User: The target is a tail fiber assembly protein from Hafnia, possibly a single domain of it.

Target sequence: MFDNAVIKNPRTNNKAIYIDLDIDCDGEIYPYTATPTDTEVSSVVLYHRALAGDFGEVVILDRDFAAENEAIKSERIGEADRQIALLNDAIELDMATEGEKEAFTTWRKYRVLLNRIDTNGHDIEWPTPPQ

Starting antibody Fv, numbered sequentially along each chain: VH: EVQLQESGPSLVKPSQTLSLTCSVTGDSVSKFPYSWIRKFPGNKLEYMGYIDFEGDTLYHPSLKSRISITRDTSKNQYYLQLNSVTTEDTATYYCARYGLAYWGQGTSVTVSS VL: DIVLTQSPATLSVTPGDSVSLSCRASQSVYTLLHWYQQKSHESPRLLIKYASELVSGIPSRFSGSGSGTDFTLSINSVETEDFGMYFCQQDLNFLFTFGGGTKLEIK

In silico complex, binder last:
Amino acid sequence: MFDNAVIKNPRTNNKAIYIDLDIDCDGEIYPYTATPTDTEVSSVVLYHRALAGDFGEVVILDRDFAAENEAIKSERIGEADRQIALLNDAIELDMATEGEKEAFTTWRKYRVLLNRIDTNGHDIEWPTPPQ
Amino acid sequence: EVQLQESGPSLVKPSQTLSLTCSVTGDSVSKFPYSWIRKFPGNKLEYMGYIDFEGDTLYHPSLKSRISITRDTSKNQYYLQLNSVTTEDTATYYCARYGLAYWGQGTSVTVSS
Amino acid sequence: DIVLTQSPATLSVTPGDSVSLSCRASQSVYTLLHWYQQKSHESPRLLIKYASELVSGIPSRFSGSGSGTDFTLSINSVETEDFGMYFCQQDLNFLFTFGGGTKLEIK
Repeated sequence: MFDNAVIKNPRTNNKAIYIDLDIDCDGEIYPYTATPTDTEVSSVVLYHRALAGDFGEVVILDRDFAAENEAIKSERIGEADRQIALLNDAIELDMATEGEKEAFTTWRKYRVLLNRIDTNGHDIEWPTPPQ
Repeated sequence: EVQLQESGPSLVKPSQTLSLTCSVTGDSVSKFPYSWIRKFPGNKLEYMGYIDFEGDTLYHPSLKSRISITRDTSKNQYYLQLNSVTTEDTATYYCARYGLAYWGQGTSVTVSS
Repeated sequence: DIVLTQSPATLSVTPGDSVSLSCRASQSVYTLLHWYQQKSHESPRLLIKYASELVSGIPSRFSGSGSGTDFTLSINSVETEDFGMYFCQQDLNFLFTFGGGTKLEIK
């Protein structure tokens, strides 16, 4: 258990699955996710305490799907950039295999498709990442 | 100070619907879960169900076909309906906040013809 | 359904005795177990929450212990005002269940 910690700011957008908490240890804030099915006993106990109102009113969160989709897009573009840079190094040093040359084209095509994703749209069809 | 007060009939005939009101002061029914509990003759306690801070309900399985818990946040009240009562529903009925630290004084309900 | 079994059903004691009341759960409830006192013509009063946390305003002669399936309420040096019914209650299953109660009575 968290001796001397202050537990506060319970919040969730799906109370059946989880409640997020802040654990304030002498001014240091640690976010914590409490769930009813966790293998850690303290997580299960904290979840039920939060539902009971022990930490105050539970704030109901709205999901920002556009922000979530933008985070996915940004992460996937970052991986594509990394792969393309590595493959390009091999190509520029005349060390690339034929498979690496093909992968270079495939990753660049994937990145083009990612950049075209409208993160404000509905029913986004994410391109399949190479290998 | 959180206070809860049950109100409703003390006598209900078999097969009718029992309807009770819990009036809450010092707190909001929209912020925390609120419960109905009953005590039978012989000192047996039964948790009947609750309505939570989103208005979602959970009911004891043995009562699920007969029970309804609702609320009116503008009046700061929540309600119990128990359909098709029998003499086995004779009990003292309590409203309580979910953590069960705050209880009403209870209202005695007799089901008798 | 989580079944809570309280024992003994009745416990007869003299004021000044120390006693222990048992509550056993049919499956683990972790520490999500609470103890109540109910005297004649009163609403239940919460004594111990989460197995061992003494509620503010409850005398320190009351204490709770246990986790999982076996729980104990202890009263050190029973006073005449302590006679009445004692219930355990769990809130793991969202559908709270109560034990059948232990009656603490004067010998």

All structures and binding effects here are computed predictions, not experimental measurements.

Would heavy D52Q+D56W be a stronger or a weaker candidate for binding the target?

Reply: Far weaker, the predictions suggest. In the starting design, our first baseline, both CDR-H2 aspartates form salt bridges with K15, on a target loop. Glutamine and tryptophan carry no charge to pair with that lysine, and the variant has no reliable binding position. Losing the bridges is a plausible cause, though the two substitutions cannot be judged separately.

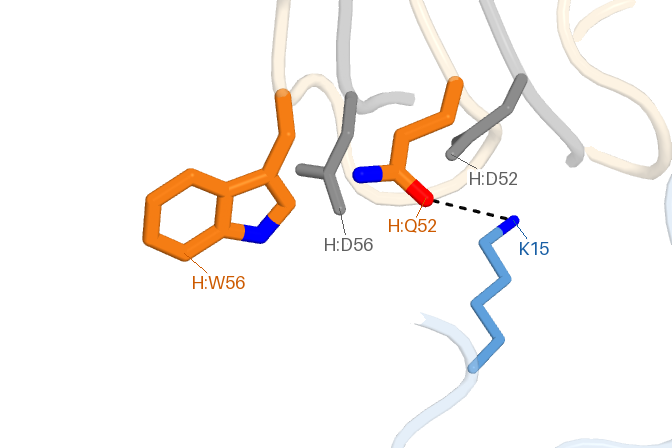
Heavy D52Q+D56W beside target K15, with old side chains in gray, new ones in orange and target residues in blue. Here and below, any dashes link polar atoms that lie close in one sampled model; the text goes by what most predictions agree on, which may be fewer bonds.

User: Were the binder to carry heavy F53G + light Y50V, how would it fare against the baseline?

Reply: Likely far worse. Heavy F53, in CDR-H2, lies against target K15, L51, V58 and I60, while light Y50, in CDR-L2, rests on target R49 and D54 and hydrogen-bonds to the latter. Glycine has no side chain, and valine is short and lacks a hydroxyl. The modelled placement becomes uncertain, perhaps because both chains give up an aromatic contact at once.

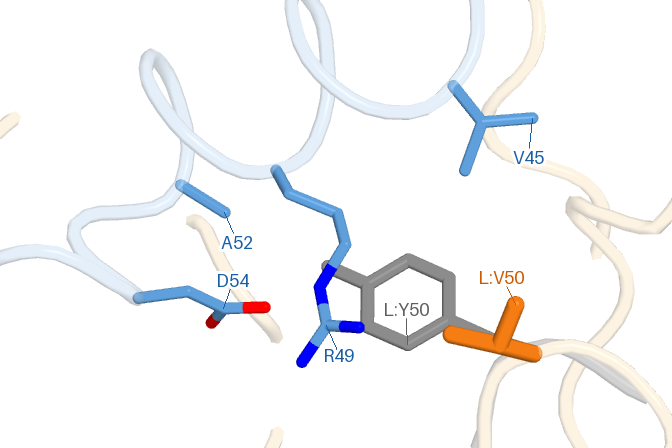
Light Y50V, overlaid on the baseline pose, with target V45, R49, A52 and D54.

User: What does light T31D+E53D do to the strength of the complex?

Reply: It is predicted to weaken it. Position 31, in CDR-L1, only grazes target V45 with either residue. Light E53, in CDR-L2, forms a salt bridge with target R49, whereas aspartate keeps no steady contact, probably because it is one carbon shorter.

Elsewhere, light Y30 loses target V44, light F94 gains target P36, and light K49 no longer sits near the like charge of target R49. The missing bridge is the simplest explanation, but it is not isolated. The baseline stays.

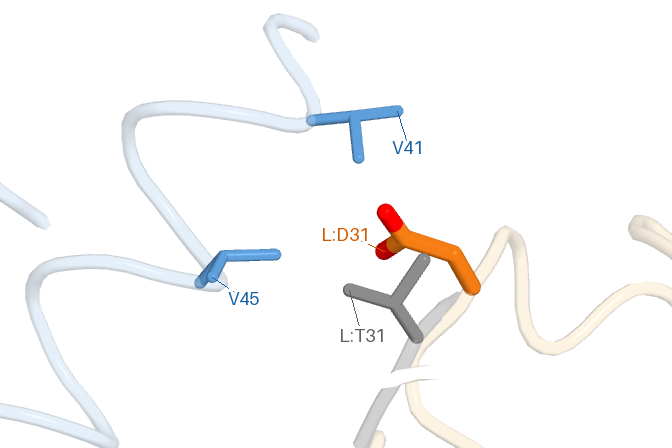
Light T31D with target V41 and V45.

User: If heavy D52N + light L32F were made, would you call the result a stronger or weaker binder?

Reply: Much weaker, by prediction. Heavy D52 pairs with target K15, and asparagine keeps its shape without its charge. Light L32, in CDR-L1, fits against V45 and H48 on the target helix, where a phenyl ring may be too bulky. No dependable pose emerges to show which matters more.

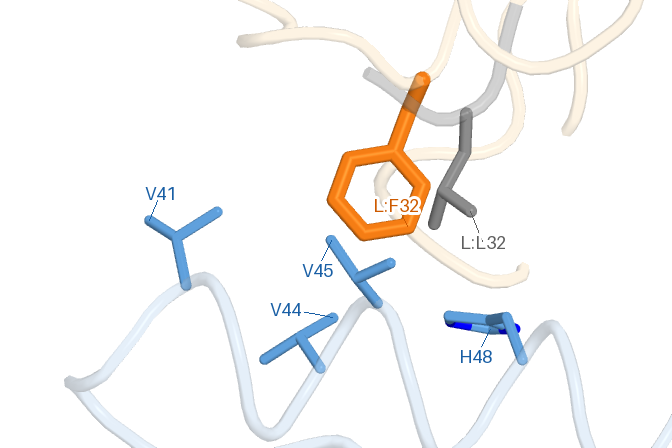
Light L32F with target V41, V44, V45 and H48.

User: Would light Y50F+D91Y make a stronger or a weaker candidate?

Reply: A far weaker one, it seems from the model. Phenylalanine keeps the ring of light Y50 but lacks the hydroxyl suited to bonding with target D54. Light D91, in CDR-L3, makes a backbone hydrogen bond with target H48, and tyrosine puts a large ring at that position. The variant cannot be placed with confidence, so the hydroxyl's importance remains an inference.

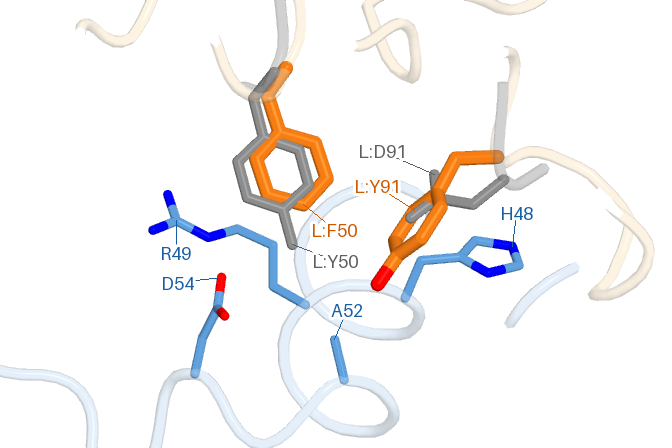
Light Y50F+D91Y, superimposed on the baseline pose, with target H48, R49, A52 and D54.

User: How would light Y50Q+D91L fare relative to the baseline?

Reply: Likely far worse. Glutamine can form hydrogen bonds, but it lacks the flat face that light Y50 lays against target R49. Leucine replaces the charged light D91 with a hydrocarbon near target H48. Again the pose is unresolved. Position 50 may need both ring and hydroxyl, though each replacement so far has come with another substitution.

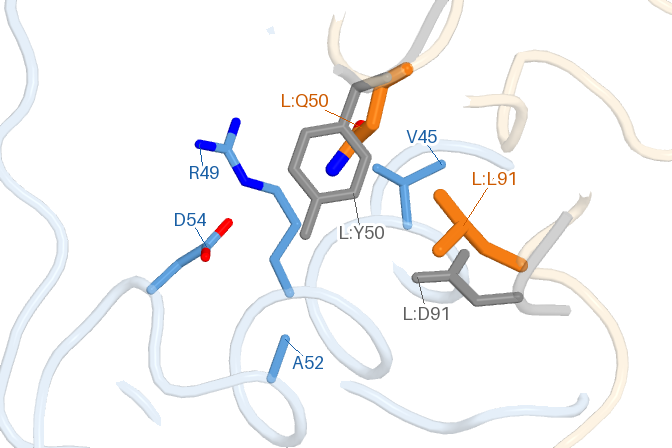
Light Y50Q+D91L, overlaid on the baseline pose, with target V45, R49, A52 and D54.

User: What does light D91K+F94H do to the complex?

Reply: It is expected to weaken it greatly. Light F94, in CDR-L3, nestles against target Y47, H48 and L51. Histidine offers that patch a smaller, more polar ring, while lysine reverses the charge at light 91. With no trustworthy arrangement of the complex, the contacts cannot explain the drop.

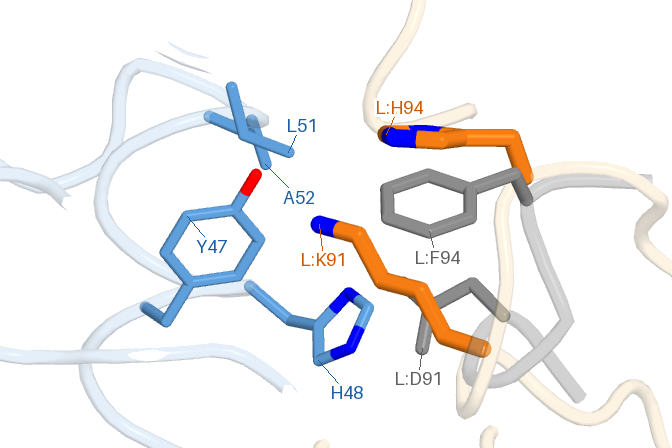
Light D91K+F94H, superimposed on the baseline pose, with target Y47, H48, L51 and A52.

User: If light T31A+F94G were made, would you call it a stronger or weaker binder?

Reply: Neither; its predicted binding is comparable, and the baseline stays. Alanine at light 31 brushes target V45 just as threonine does. Glycine at light 94 gives up the ring's packing on target Y47, H48 and L51, keeping only a faint touch on H48. That ring therefore appears dispensable, despite how well it seems to fit.

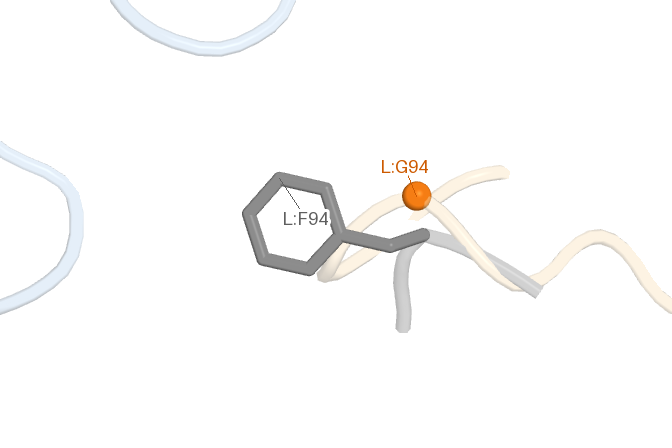
Light F94G, with the baseline binder overlaid on the variant's pose and no target residue near enough to draw.

User: Would heavy D52P + light D91G be a stronger or a weaker candidate?

Reply: Far weaker, the computation indicates. Proline cannot form the salt bridge that heavy D52 makes with target K15, and it constrains the CDR-H2 backbone. Glycine may loosen CDR-L3 where light D91 bonds with target H48. No clear binding mode results. All three variants lacking heavy D52 fare this way, which suggests that its charge matters.

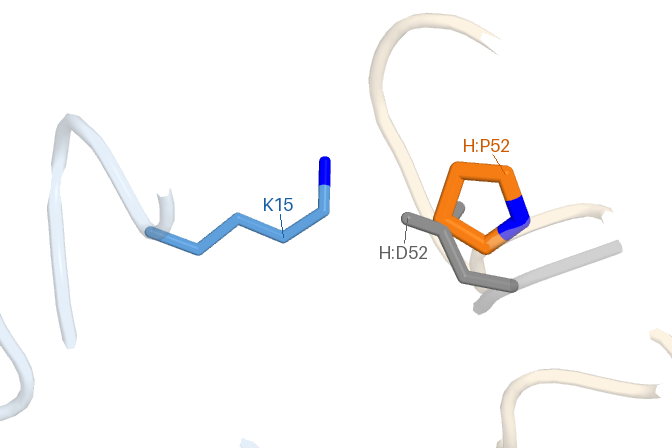
Heavy D52P beside target K15.

User: Were the binder to carry heavy K31Y + light L32H, how would it compare with the baseline?

Reply: Likely much worse. Heavy K31, in CDR-H1, lies against target E57, and tyrosine removes a positive charge beside that acid. Histidine puts a polar ring where light L32 meets target V45 and H48. The model finds no convincing placement. As with phenylalanine, a ring may fit poorly at light 32, but either substitution could be responsible.

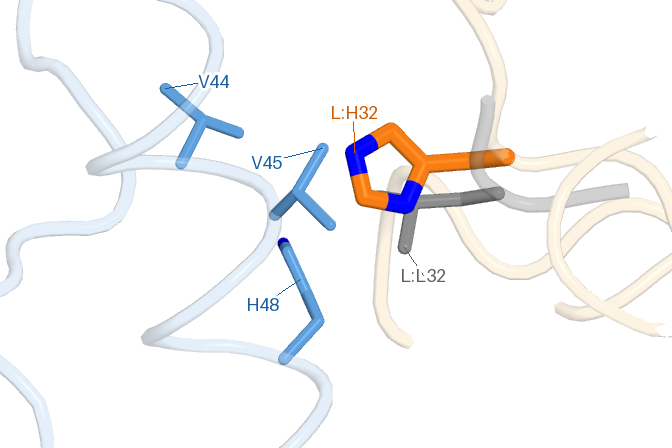
Light L32H, overlaid on the baseline pose, with target V44, V45 and H48.

User: What does light D91A+F94K do to the strength of the complex?

Reply: It strengthens it in the prediction, and this variant becomes the baseline. Alanine at light 91 loses the backbone hydrogen bond and only skims target H48. Lysine at light 94 no longer packs on H48, but still lies against target Y47 and L51 and adds a hydrogen bond to Y47.

Lysine's long hydrocarbon stem and polar tip plausibly suit a partly oily, partly polar patch, although the gain belongs to the pair. The result also shows that aspartate is not required at light 91.

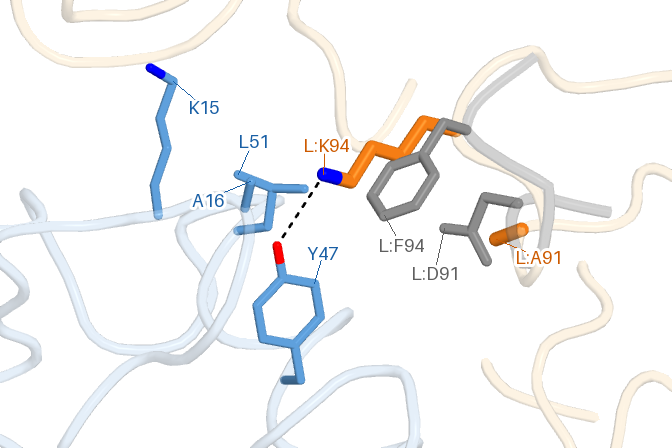
Light D91A+F94K, with the previous binder overlaid on the variant's pose, and target K15, A16, Y47 and L51.

User: If light Y30M+A91H were made on that baseline, would you call the result stronger or weaker?

Reply: Neither; the computed binding is about the same. Methionine at light 30, in CDR-L1, covers target V41 and V44 as tyrosine does, so these valines do not seem to need an aromatic partner. Histidine at light 91 makes only glancing contact with target H48 and A52. Since a ring is tolerated here, bulk alone is an unlikely explanation for the earlier losses involving position 91. The baseline keeps light Y30 and A91.

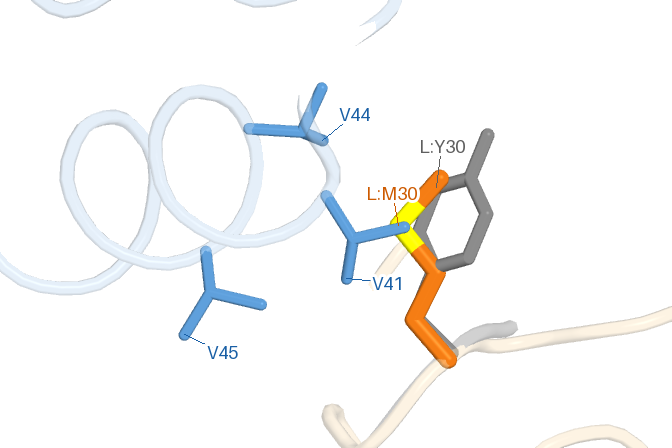
Light Y30M with target V41, V44 and V45.

User: Would heavy P33I + light Y30L be a stronger or a weaker candidate?

Reply: Stronger, going by the predictions, and both substitutions join the baseline. Heavy P33, in CDR-H1, hardly reaches target L51, whereas isoleucine packs against it. Leucine at light 30 keeps target V41 and V44 and adds V45. Both put branched hydrocarbon against hydrophobic parts of the helix, which probably improves the fit, though their separate shares are unknown.

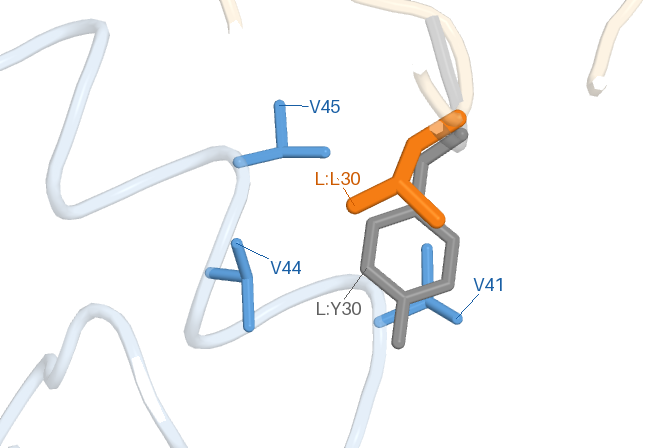
Light Y30L with target V41, V44 and V45.

User: How would heavy I33V+Y98F fare against that baseline?

Reply: Likely worse, so neither is kept. Valine is one carbon smaller than isoleucine and, like the original proline, only grazes target L51. Phenylalanine at heavy 98, in CDR-H3, preserves tyrosine's packing on target L51 and A52. The visible loss is at position 33, although a cost from removing the hydroxyl cannot be excluded.

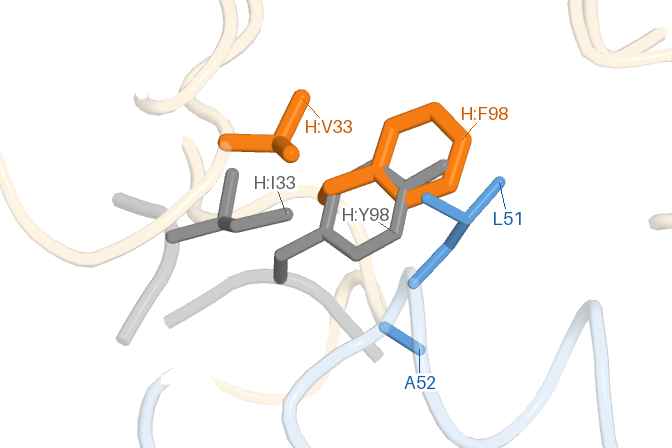
Heavy I33V+Y98F with target L51 and A52.

User: Which design is best overall?

Reply: The one carrying heavy P33I and light Y30L+D91A+F94K. It is predicted to bind far better than the starting design, with a confidently modelled interface.

Its sequence: VH: EVQLQESGPSLVKPSQTLSLTCSVTGDSVSKFIYSWIRKFPGNKLEYMGYIDFEGDTLYHPSLKSRISITRDTSKNQYYLQLNSVTTEDTATYYCARYGLAYWGQGTSVTVSS VL: DIVLTQSPATLSVTPGDSVSLSCRASQSVLTLLHWYQQKSHESPRLLIKYASELVSGIPSRFSGSGSGTDFTLSINSVETEDFGMYFCQQALNKLFTFGGGTKLEIK

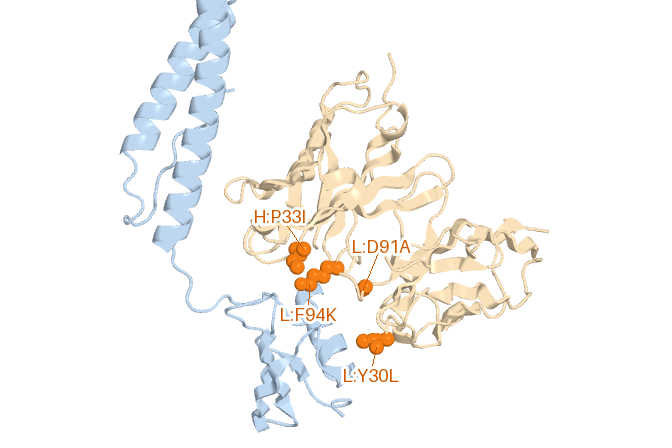
The whole final complex, with the target in pale blue, the binder in pale orange and side chains that differ from the start as orange spheres.

User: What does this target want from a binder?

Reply: The predictions favor acids around target K15, supplied by heavy D52, E54 and D56. At target R49 and D54, they favor light E53 for its reach and light Y50 for its ring and hydroxyl.

Along the helix, they favor branched hydrophobic side chains: light L30 and L32 over the target's valines, and heavy I33 on target L51. Heavy F53 and Y98 add aromatic packing around L51, while heavy K31 and F32 meet the loop around target E57. Light K94 offers a hydrogen bond to target Y47, with alanine or histidine acceptable at light 91, and the light L92 backbone bonds with target H48.

They argue against neutralizing heavy D52 or D56, shortening light E53 or heavy I33, stripping heavy F53 of its ring, replacing light Y50, or putting a ring at light 32. Because every variant pairs two substitutions, these preferences are inferences about the individual positions.